The target is a bacterial CHAD domain-containing protein.

Target sequence: MSAAEPGQAVRQRALQECRSITAALSFTDDPHASIHAARKAIRRLRALLGLVQHPALDLEDADRRLQRLGDSLSDLRDAHVVVRAAVYLQDSHAADAWPAIIARLTQRRDRLLQQSLQRDPGFERRLRRVVIVQEQLAAQPWAKLRRSALRSNLERSQRRAEKAAQRASDDGGAEAIHRWRRKVRRLRMQLDVAHALHLHAGKRQASAGDAKALHRLSDALGQQQDLQLLHNLVRAMPAAHGKARVLEQLRNAQHAG

Starting binder: MFFLLFDDGDVDDWFEELIIFFALTFPRFERSGIDVEELKRKMRRLLKEIGFTEEQIDEILNV

This is the structural model for those sequences.
């Protein structure tokens, strides 16, 4: 379809994520869902900034501000996560002590939120930091960005995630697993952006294996991803009469193009 | 188990992300000469420790 350079689409997407962060931090009914949504939007925006790094773009200060903004929400997020973990354990292990523990953790969470709001009423200071990031990103020379730079940055993120996977498989420790998870999540967010920007793997002919894998991910869209997901789900089902025939039909549909 | 619970509560995202990751990664590792079957054995043990079911692990590693 379009062969246009990605700068305008990247700019629009970056500014949309800034609006998403602002909307989340402006609260509606559930402040913990809002904090969760804000942290996710920050992660998506930071992943986008990593994907579009280019010598002509000065994104480091914006990324650092986003990191600090995300960090400023960490205690609130952690306080909610431990409440959720305690509820899960209560449902799984049904001990008499859990209701009191959950109540204490909930009170702690609510106190931390109130303290944060006292220091930053309405999250006004945090919202102003988002405005600064938004202004910085809007001013960048996005027209200089080329698809080849995005592909190069994506390849680098892929290699970092692969290295983290190897380290986690070798080490098995919690720190290595956490690092691997962060790299995979960042890579997936970058792949979502690449798909939205129509960065198809066919720009340079890769090996057959590379091309197929990239097409599946670049087409996070409908047809081929839906067929592969269906195939994977059917393959994972218990052995049953007729399953092999269904799998054959799915393979045929995937190859018939 | 606890690791999946504490990862921002997005367990379903982690599962889907790993399916995509290994779909990209195994072909690249094969071309590099890495023993993918040994890596799959190591990863199965790790994914069990993380808390995925055998059905989920089959899906993650068989793409």
């Amino acid at each position: 379809m379009s062969a246009a350079e990605p700068g305008q689409a990247v700019r629009q997407r970056a500014l949309q994520e800034c609006r998403s962060i602002t909307a989340a931090l402006s609260f509606t009914d559930d402040p913990h869902a809002s904090i969760h949504a804000a942290r996710k939007a920050i992660r998506r925006l930071r992943a986008l900034l990593g994907l579009v790094q280019h010598p002509a773009l000065d994104l480091e200060d914006a990324d650092r501000r986003l990191q600090r903004l995300g960090d400023s929400l960490s205690d609130l997020r952690d306080a909610h996560v431990v409440v959720r973990a305690a509820v899960y354990l209560q449902d799984s292990h049904a001990a008499d002590a859990w209701p009191a523990i959950i109540a204490r953790l909930t009170q702690r969470r609510d106190r931390l939120l109130q303290q944060s709001l006292q220091r930053d009423p309405g999250f006004e200071r945090r919202l102003r930091r988002v405005v600064i990031v938004q202004e910085q990103l809007a001013a960048q020379p996005w027209a200089k960005l080329r698809r080849s730079a995005l592909r190069s940055n994506l390849e680098r993120s892929q290699r970092r995630a692969e290295k983290a996977a190897q380290r986690a498989s070798d080490d098995g420790g919690a720190e290595a697993i956490h690092r691997w998870r962060r790299k995979v999540r960042r890579l997936r967010m970058q792949l979502d952006v690449a798909h939205a920007l129509h960065l198809h793997a066919g720009k340079r002919q890769a090996s057959a294996g590379d091309a197929k894998a990239l097409h599946r991910l670049s087409d996070a869209l409908g047809q081929q991803q839906d067929l592969q997901l269906l195939h994977n789900l059917v393959r994972a089902m218990p052995a049953a009469h007729g399953k092999a025939r269904v799998l054959e039909q799915l393979r045929n549909a995937q190859h018939a193009g | 188990m606890f690791f999946l619970l504490f990862d921002d509560g997005d367990v379903d995202d982690w599962f889907e992300e790993l399916i995509i990751f290994f779909a990209l990664t195994f072909p690249r590792f094969e071309r590099s000469g890495i023993d993918v079957e040994e890596l799959k054995r190591k990863m199965r043990r790790l994914l069990k420790e993380i808390g995925f079911t055998e059905e989920q692990i089959d899906e993650i590693l068989n793409v």

All structures and binding outcomes here are computed, and none has been tested experimentally.

## Design 1: D8S

The predicted binding outlook for D8S is strongly negative. In the starting binder, loop residue D8 forms salt bridges with target R43 and R185 and rests against R77. With serine, no reliable pose emerges, probably because a short, neutral side chain cannot pair with this arginine cluster. The starting binder remains the parent sequence, the best so far and the base for the next swap.

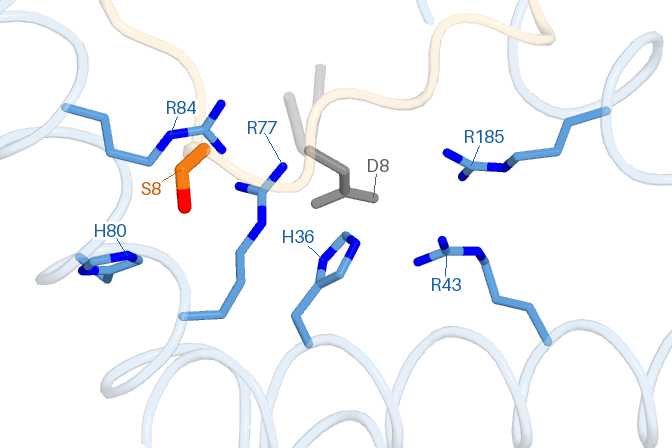
D8S near target R43, R77 and R185, with the old side chain gray, the new one orange and target residues blue. The close-ups each come from a single predicted structure, whose polar contacts are dashed; only those that persist from model to model count as bonds in the text.

## Design 2: E17D, L47R

With E17D and L47R, predicted binding drops sharply. Binder E17, in helix 2, pairs with target R181 and R188, while L47, in helix 3, lies against target W180. The variant cannot be placed with confidence. Either the shorter acid or a new charge beside the tryptophan could be responsible, and the pair is discarded.

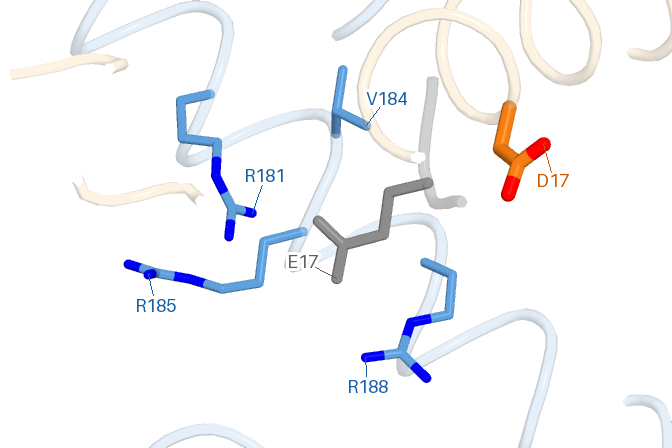
E17D with target R181, V184, R185 and R188.

## Design 3: T25N

Against the parent sequence, T25N is predicted to bind far worse. T25, in binder helix 2, hydrogen-bonds to target Q158 and contacts E162, whereas the variant has no dependable pose. Asparagine is also polar, so threonine's particular shape and hydroxyl placement may be what matters. T25 stays.

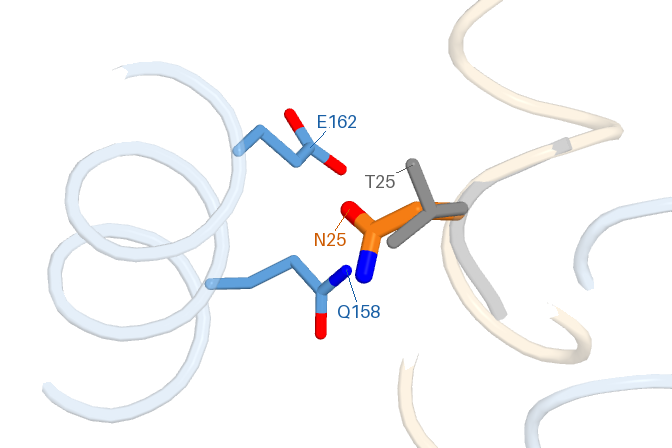
T25N with target Q158 and E162.

## Design 4: E17D

E17D alone improves predicted binding. The pose shifts, and binder D17 keeps the salt bridge and packing with target R188 while giving up E17's contacts with R181 and R185. The shorter acid may let helix 2 sit more comfortably, though the contacts do not establish this. The result points to L47R as the likely problem in design 2. E17D enters the parent sequence.

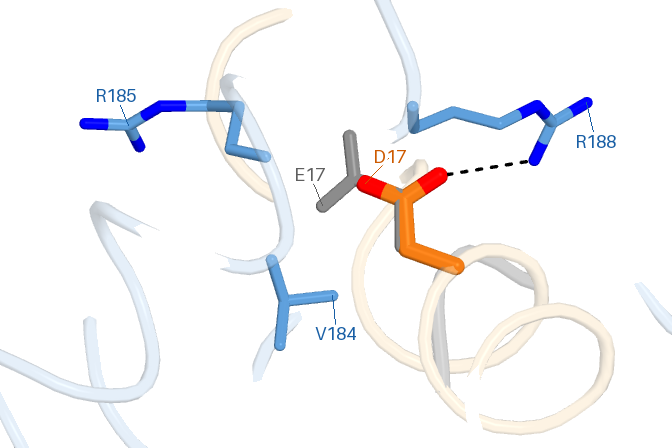
E17D with target V184, R185 and R188.

## Design 5: F6L, V11P, D12Q, I20V

For F6L, V11P, D12Q and I20V together, the predicted binding outlook is positive. In a shifted pose, binder L6 only grazes target A85, where F6 had packed, and V20 keeps I20's contact with target R188. Binder position 11 has no lasting contact before or after, and Q12 loses D12's faint touch on target S218 and D219.

These contacts do not explain the gain. Proline may stiffen the loop before helix 2, but no single swap can be credited. All four carry forward.

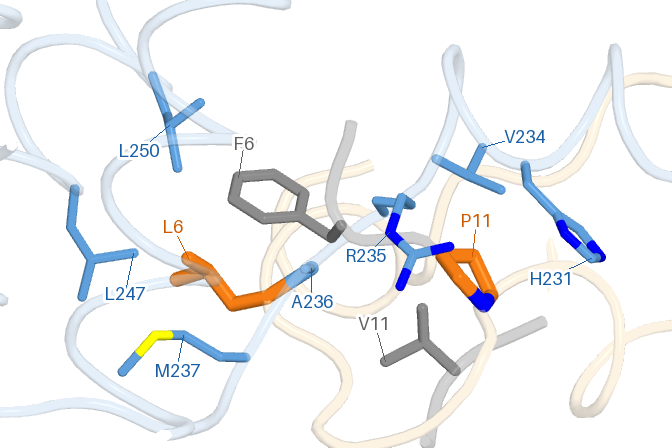
F6L and V11P, shown with target residues including H231, V234 and R235.

## Design 6: K42M

Under K42M, modelled binding falls steeply. K42, in binder helix 3, lies against target S169 and forms a salt bridge with D170. Methionine offers similar length without the charge, and no trustworthy pose is found, suggesting that the ion pair helps position this helix. K42 stays.

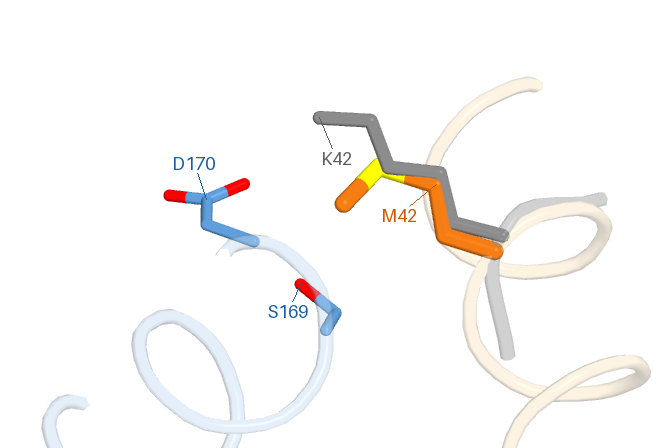
K42M with target S169 and D170.

## Design 7: L5I, D7E, Q12Y, E16Q

The L5I, D7E, Q12Y and E16Q variant is expected to bind worse than the parent sequence. Binder residue 5 moves from target Y88 and L89 to R181. Binder residue 7 trades its salt bridge with target R181 for one with R185 and a backbone hydrogen bond to R77. Y12 meets target S218, and residue 16's faint contact moves from target R188 to L214.

New contacts elsewhere apparently fail to compensate for displacing helix 1. None of the swaps is kept.

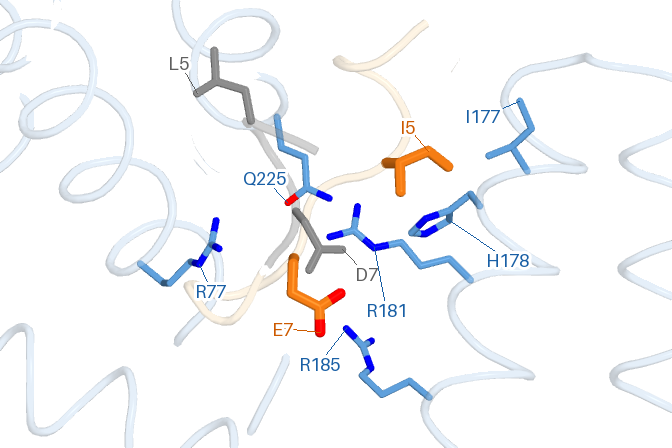
L5I and D7E with target R77, R181 and R185.

## Design 8: L6I, P11L

L6I with P11L weakens predicted binding. The pose shifts and binder residue 6 loses its light touch on target A85, while residue 11 still has no steady partner. The cause may be internal, since isoleucine favors helices less than leucine does and removing proline loosens a loop. Both swaps are dropped.

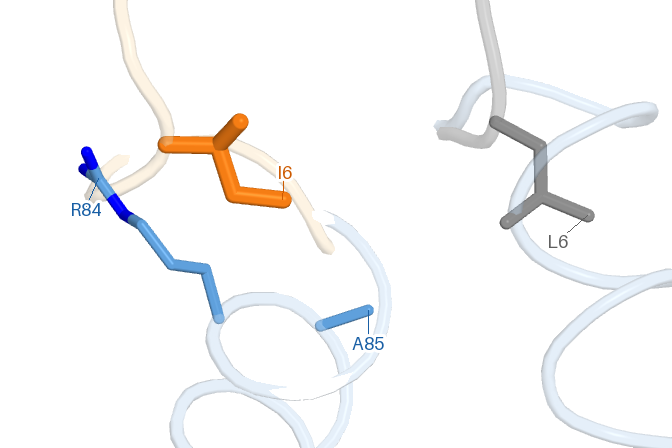
L6I with target R84 and A85.

## Design 9: A23K, E49K

The computed binding outlook for A23K with E49K is positive. In binder helix 3, E49 only brushes target G172 and I177, but K49 hydrogen-bonds to the G172 backbone and packs against I177. Lysine suits both roles, with an amine at the end of a hydrocarbon chain. As the pose adjusts, binder L6 reaches target V81, and binder D8 gains contacts with target H36 and R77.

Binder position 23 has no steady contact either way, making E49K the likelier contributor, although it is not tested alone. Both join the parent sequence.

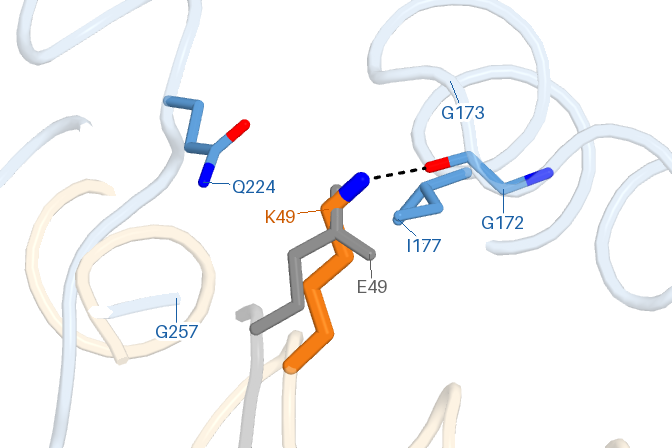
E49K with target G172, G173 and I177.

## Design 10: D10W, G51V

With D10W and G51V, predicted binding goes far down. Binder W10 keeps a hydrogen bond to target H36 and packs against H36 and R84, but loses D10's salt bridge to K40. V51 adds a contact with target Q224 that glycine lacks. Meanwhile, binder L5 and L6 leave target Y88, L89 and V81. The added bulk seems a poor exchange for these losses, and neither swap is kept.

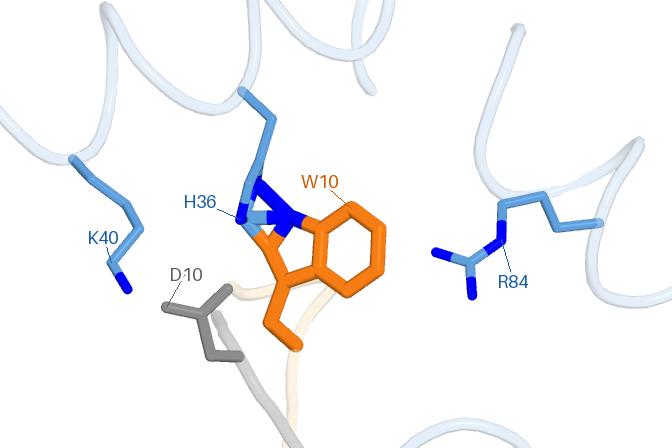
D10W with target H36, K40 and R84.

## Design 11: L39S

Compared with the parent sequence, L39S is predicted to bind much worse. L39, in binder helix 3, only skims target S169, and serine makes no steady contact. That small loss hardly explains the outcome. Leucine may instead support the binder's own fold, since distant contacts also go: binder F3 leaves target A174, and binder L5 leaves target Y88 and L89. L39 stays.

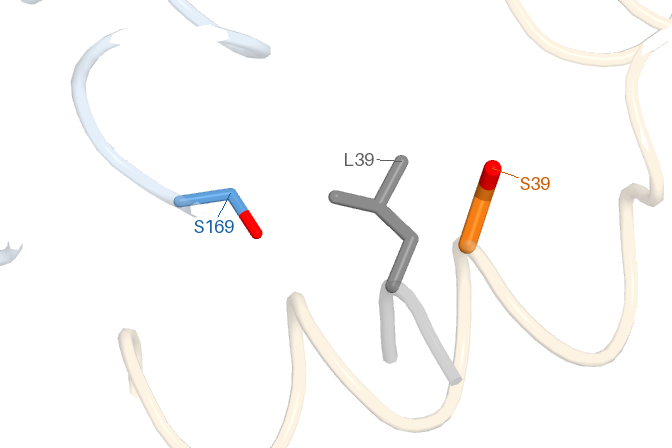
L39S with target S169.

## Design 12: F2N, L4M

F2N with L4M weakens modelled binding. In binder helix 1, F2 rests on target Q224 and L227, and L4 grazes target L217. Neither replacement holds a contact, and binder D7 and D8 lose backbone hydrogen bonds to target R84 and R77. Removing the aromatic ring plausibly loosens this end, though the swaps are not separated. Both are dropped.

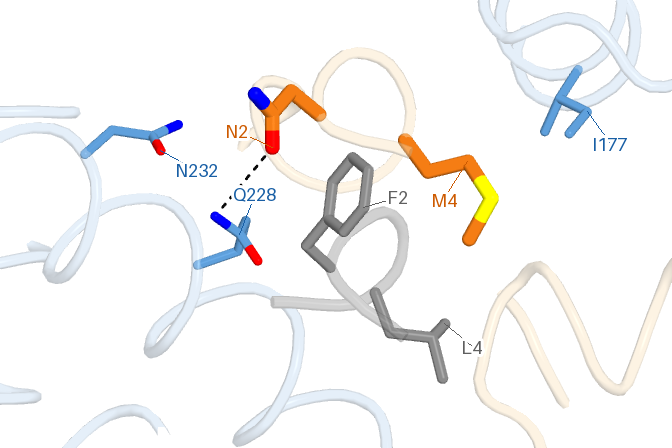
F2N and L4M with target I177, Q228 and N232.

## Design 13: F3N

For F3N, the predicted binding outlook is very poor. Binder F3 nestles among target A174, I177, H178 and Q224, of which asparagine retains only A174. Binder L5 and L6 also slip off target Y88, L89 and V81. A large nonpolar ring here appears to anchor helix 1, and F3 stays.

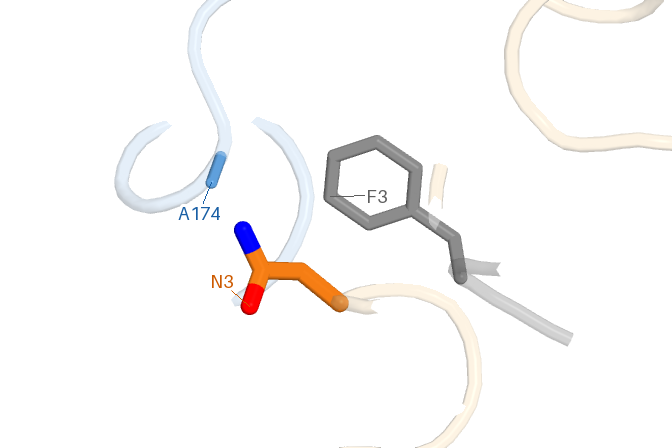
F3N with target A174.

## Design 14: Q12A, L47I

When Q12A and L47I are combined, computed binding declines sharply. Binder A12 packs against target L214, where Q12 had only brushed A213. Binder I47, however, scarcely reaches target W180, L47's packing partner, and binder L5 leaves target Y88 and L89. As in design 2, leucine's fit against W180 may matter, but the swap at 47 is not isolated here. Neither is kept.

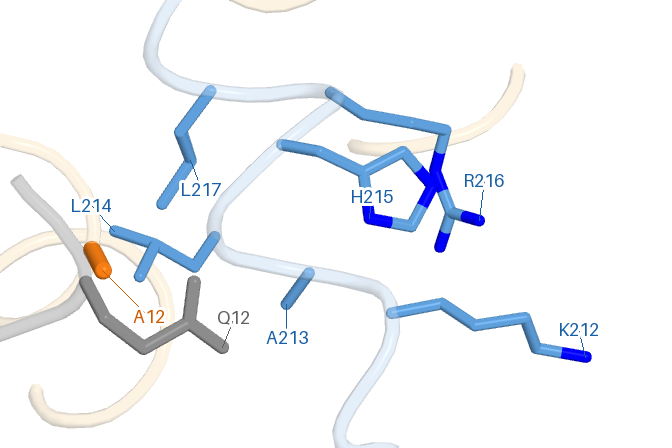
Q12A with target A213, L214 and their neighbors.

## Design 15: E16Y, F29M, K42Y, L47A

The E16Y, F29M, K42Y and L47A variant is predicted to bind far worse than the parent sequence, and it yields no convincing pose. In the parent, E16 makes a backbone hydrogen bond to target R188, F29 lies on target E162 and Q166, K42 pairs with target D170, and L47 meets target W180. Design 6 suggests that losing K42 could suffice, though the others may contribute. All are discarded.

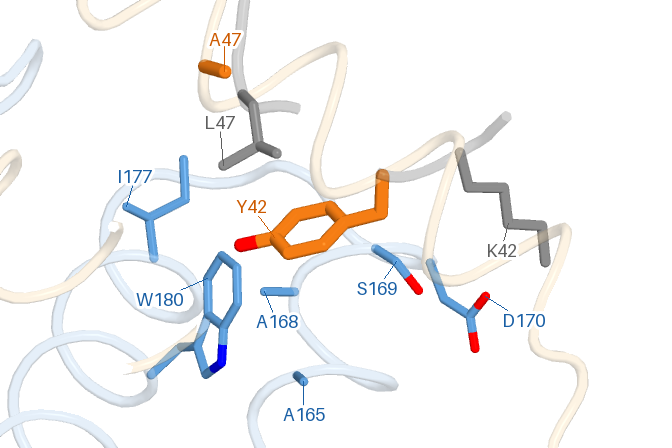
K42Y and L47A with target S169, D170 and W180.

## Design 16: L46I, K48L

L46I with K48L reduces predicted binding. Binder I46 keeps L46's contacts with target A168 and I177 but exchanges W180 for G172. Binder position 48 has no steady contact in either form. Helix 1 also moves away from target V81, Y88 and L89 toward Q224, Q225 and Q228. Poorer coverage of W180 is one possible cause, and the parent sequence is unchanged.

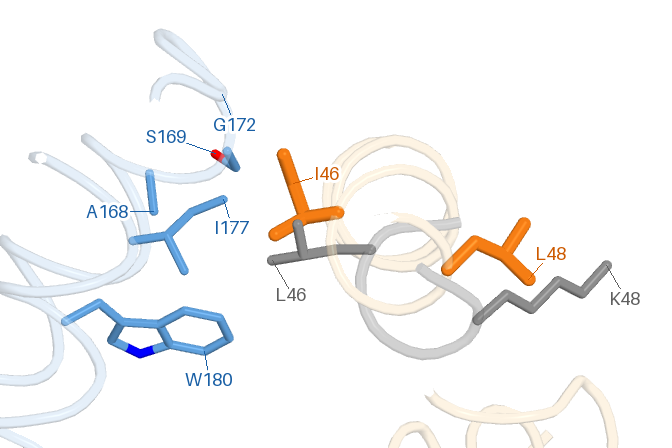
L46I and K48L with target A168, G172, I177 and W180.

## Design 17: L5F, K49Q

The modelled binding outlook for L5F with K49Q is strongly negative. Binder L5 sits against target A85, Y88 and L89, with a backbone hydrogen bond to R84. F5 instead settles on target H178, while binder F3 loses target A174, I177 and H178. Q49 keeps the hydrogen bond to target G172 but loses I177. The new ring may compete with F3 for its site, although either swap could matter. Both are dropped.

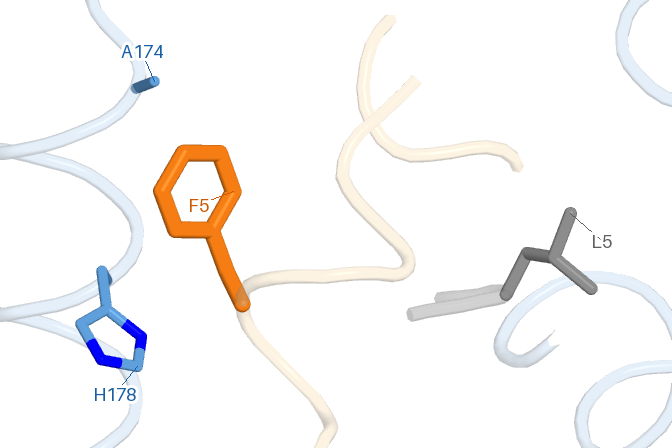
L5F with target A174 and H178.

## Design 18: F2L, D8Q, E16P, L46H

With F2L, D8Q, E16P and L46H, expected binding falls a long way, and no reliable pose remains. The swaps remove the binder's F2 ring from target Q224 and L227, neutralize the acid paired with target R39, R43 and R77, insert proline into helix 2 near target R188, and put a polar ring beside target W180. Any could hurt, with the loss of D8 echoing design 1. None is kept.

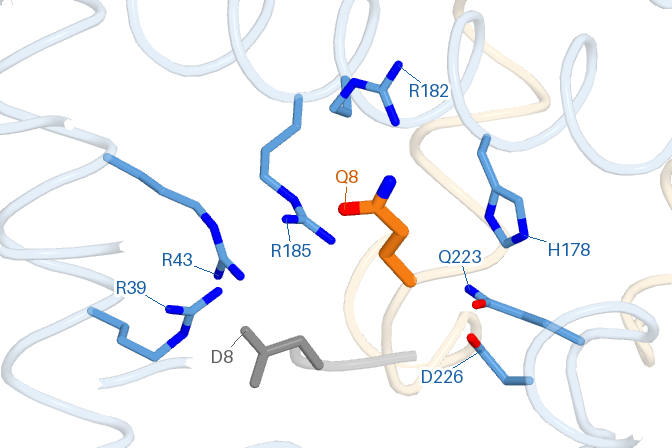
D8Q with target R39, R43 and R185.

## The resulting binder

The best design overall is design 9: MFFLLLDDGDPQDWFEDLIVFFKLTFPRFERSGIDVEELKRKMRRLLKKIGFTEEQIDEILNV

It carries F6L, V11P, D12Q, E17D, I20V, A23K and E49K. Its interface is modelled with confidence, and it is predicted to bind far better than the starting binder.

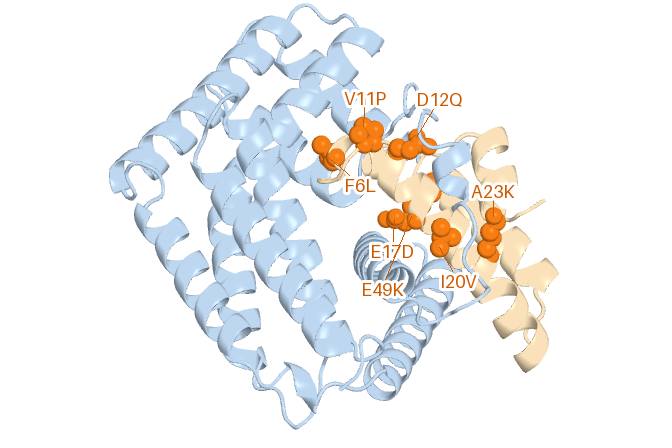
The whole final complex, with the target pale blue, the binder pale orange and side chains that differ from the start as orange spheres.

## What the target wants

The predictions favor acids facing the target's basic surface. Binder D8 pairs with target R39, R43 and R77, binder D10 and D13 with target K40, and binder D7 with target R181 and R185. At binder position 17, beside target R188, aspartate is preferred to glutamate.

They also favor well-fitted nonpolar side chains. Binder L18, F21, F22, M43, L46, L47 and I50 surround target W180. In helix 1, F3 suits the site by target I177 and H178, and L5 suits target Y88 and L89, a contact lost in many poorer designs. Polar links complete the interface: binder T25 to target Q158, binder K42 to target D170 and, probably helpfully, binder K49 to the target's G172 backbone.

The predictions argue against neutralizing binder D8 or K42, putting asparagine at 3 or 25, or replacing L39 with serine, even though it hardly meets the target. Changes to binder L5, L46 and L47 also look risky, including conservative ones, although that evidence comes from combined swaps.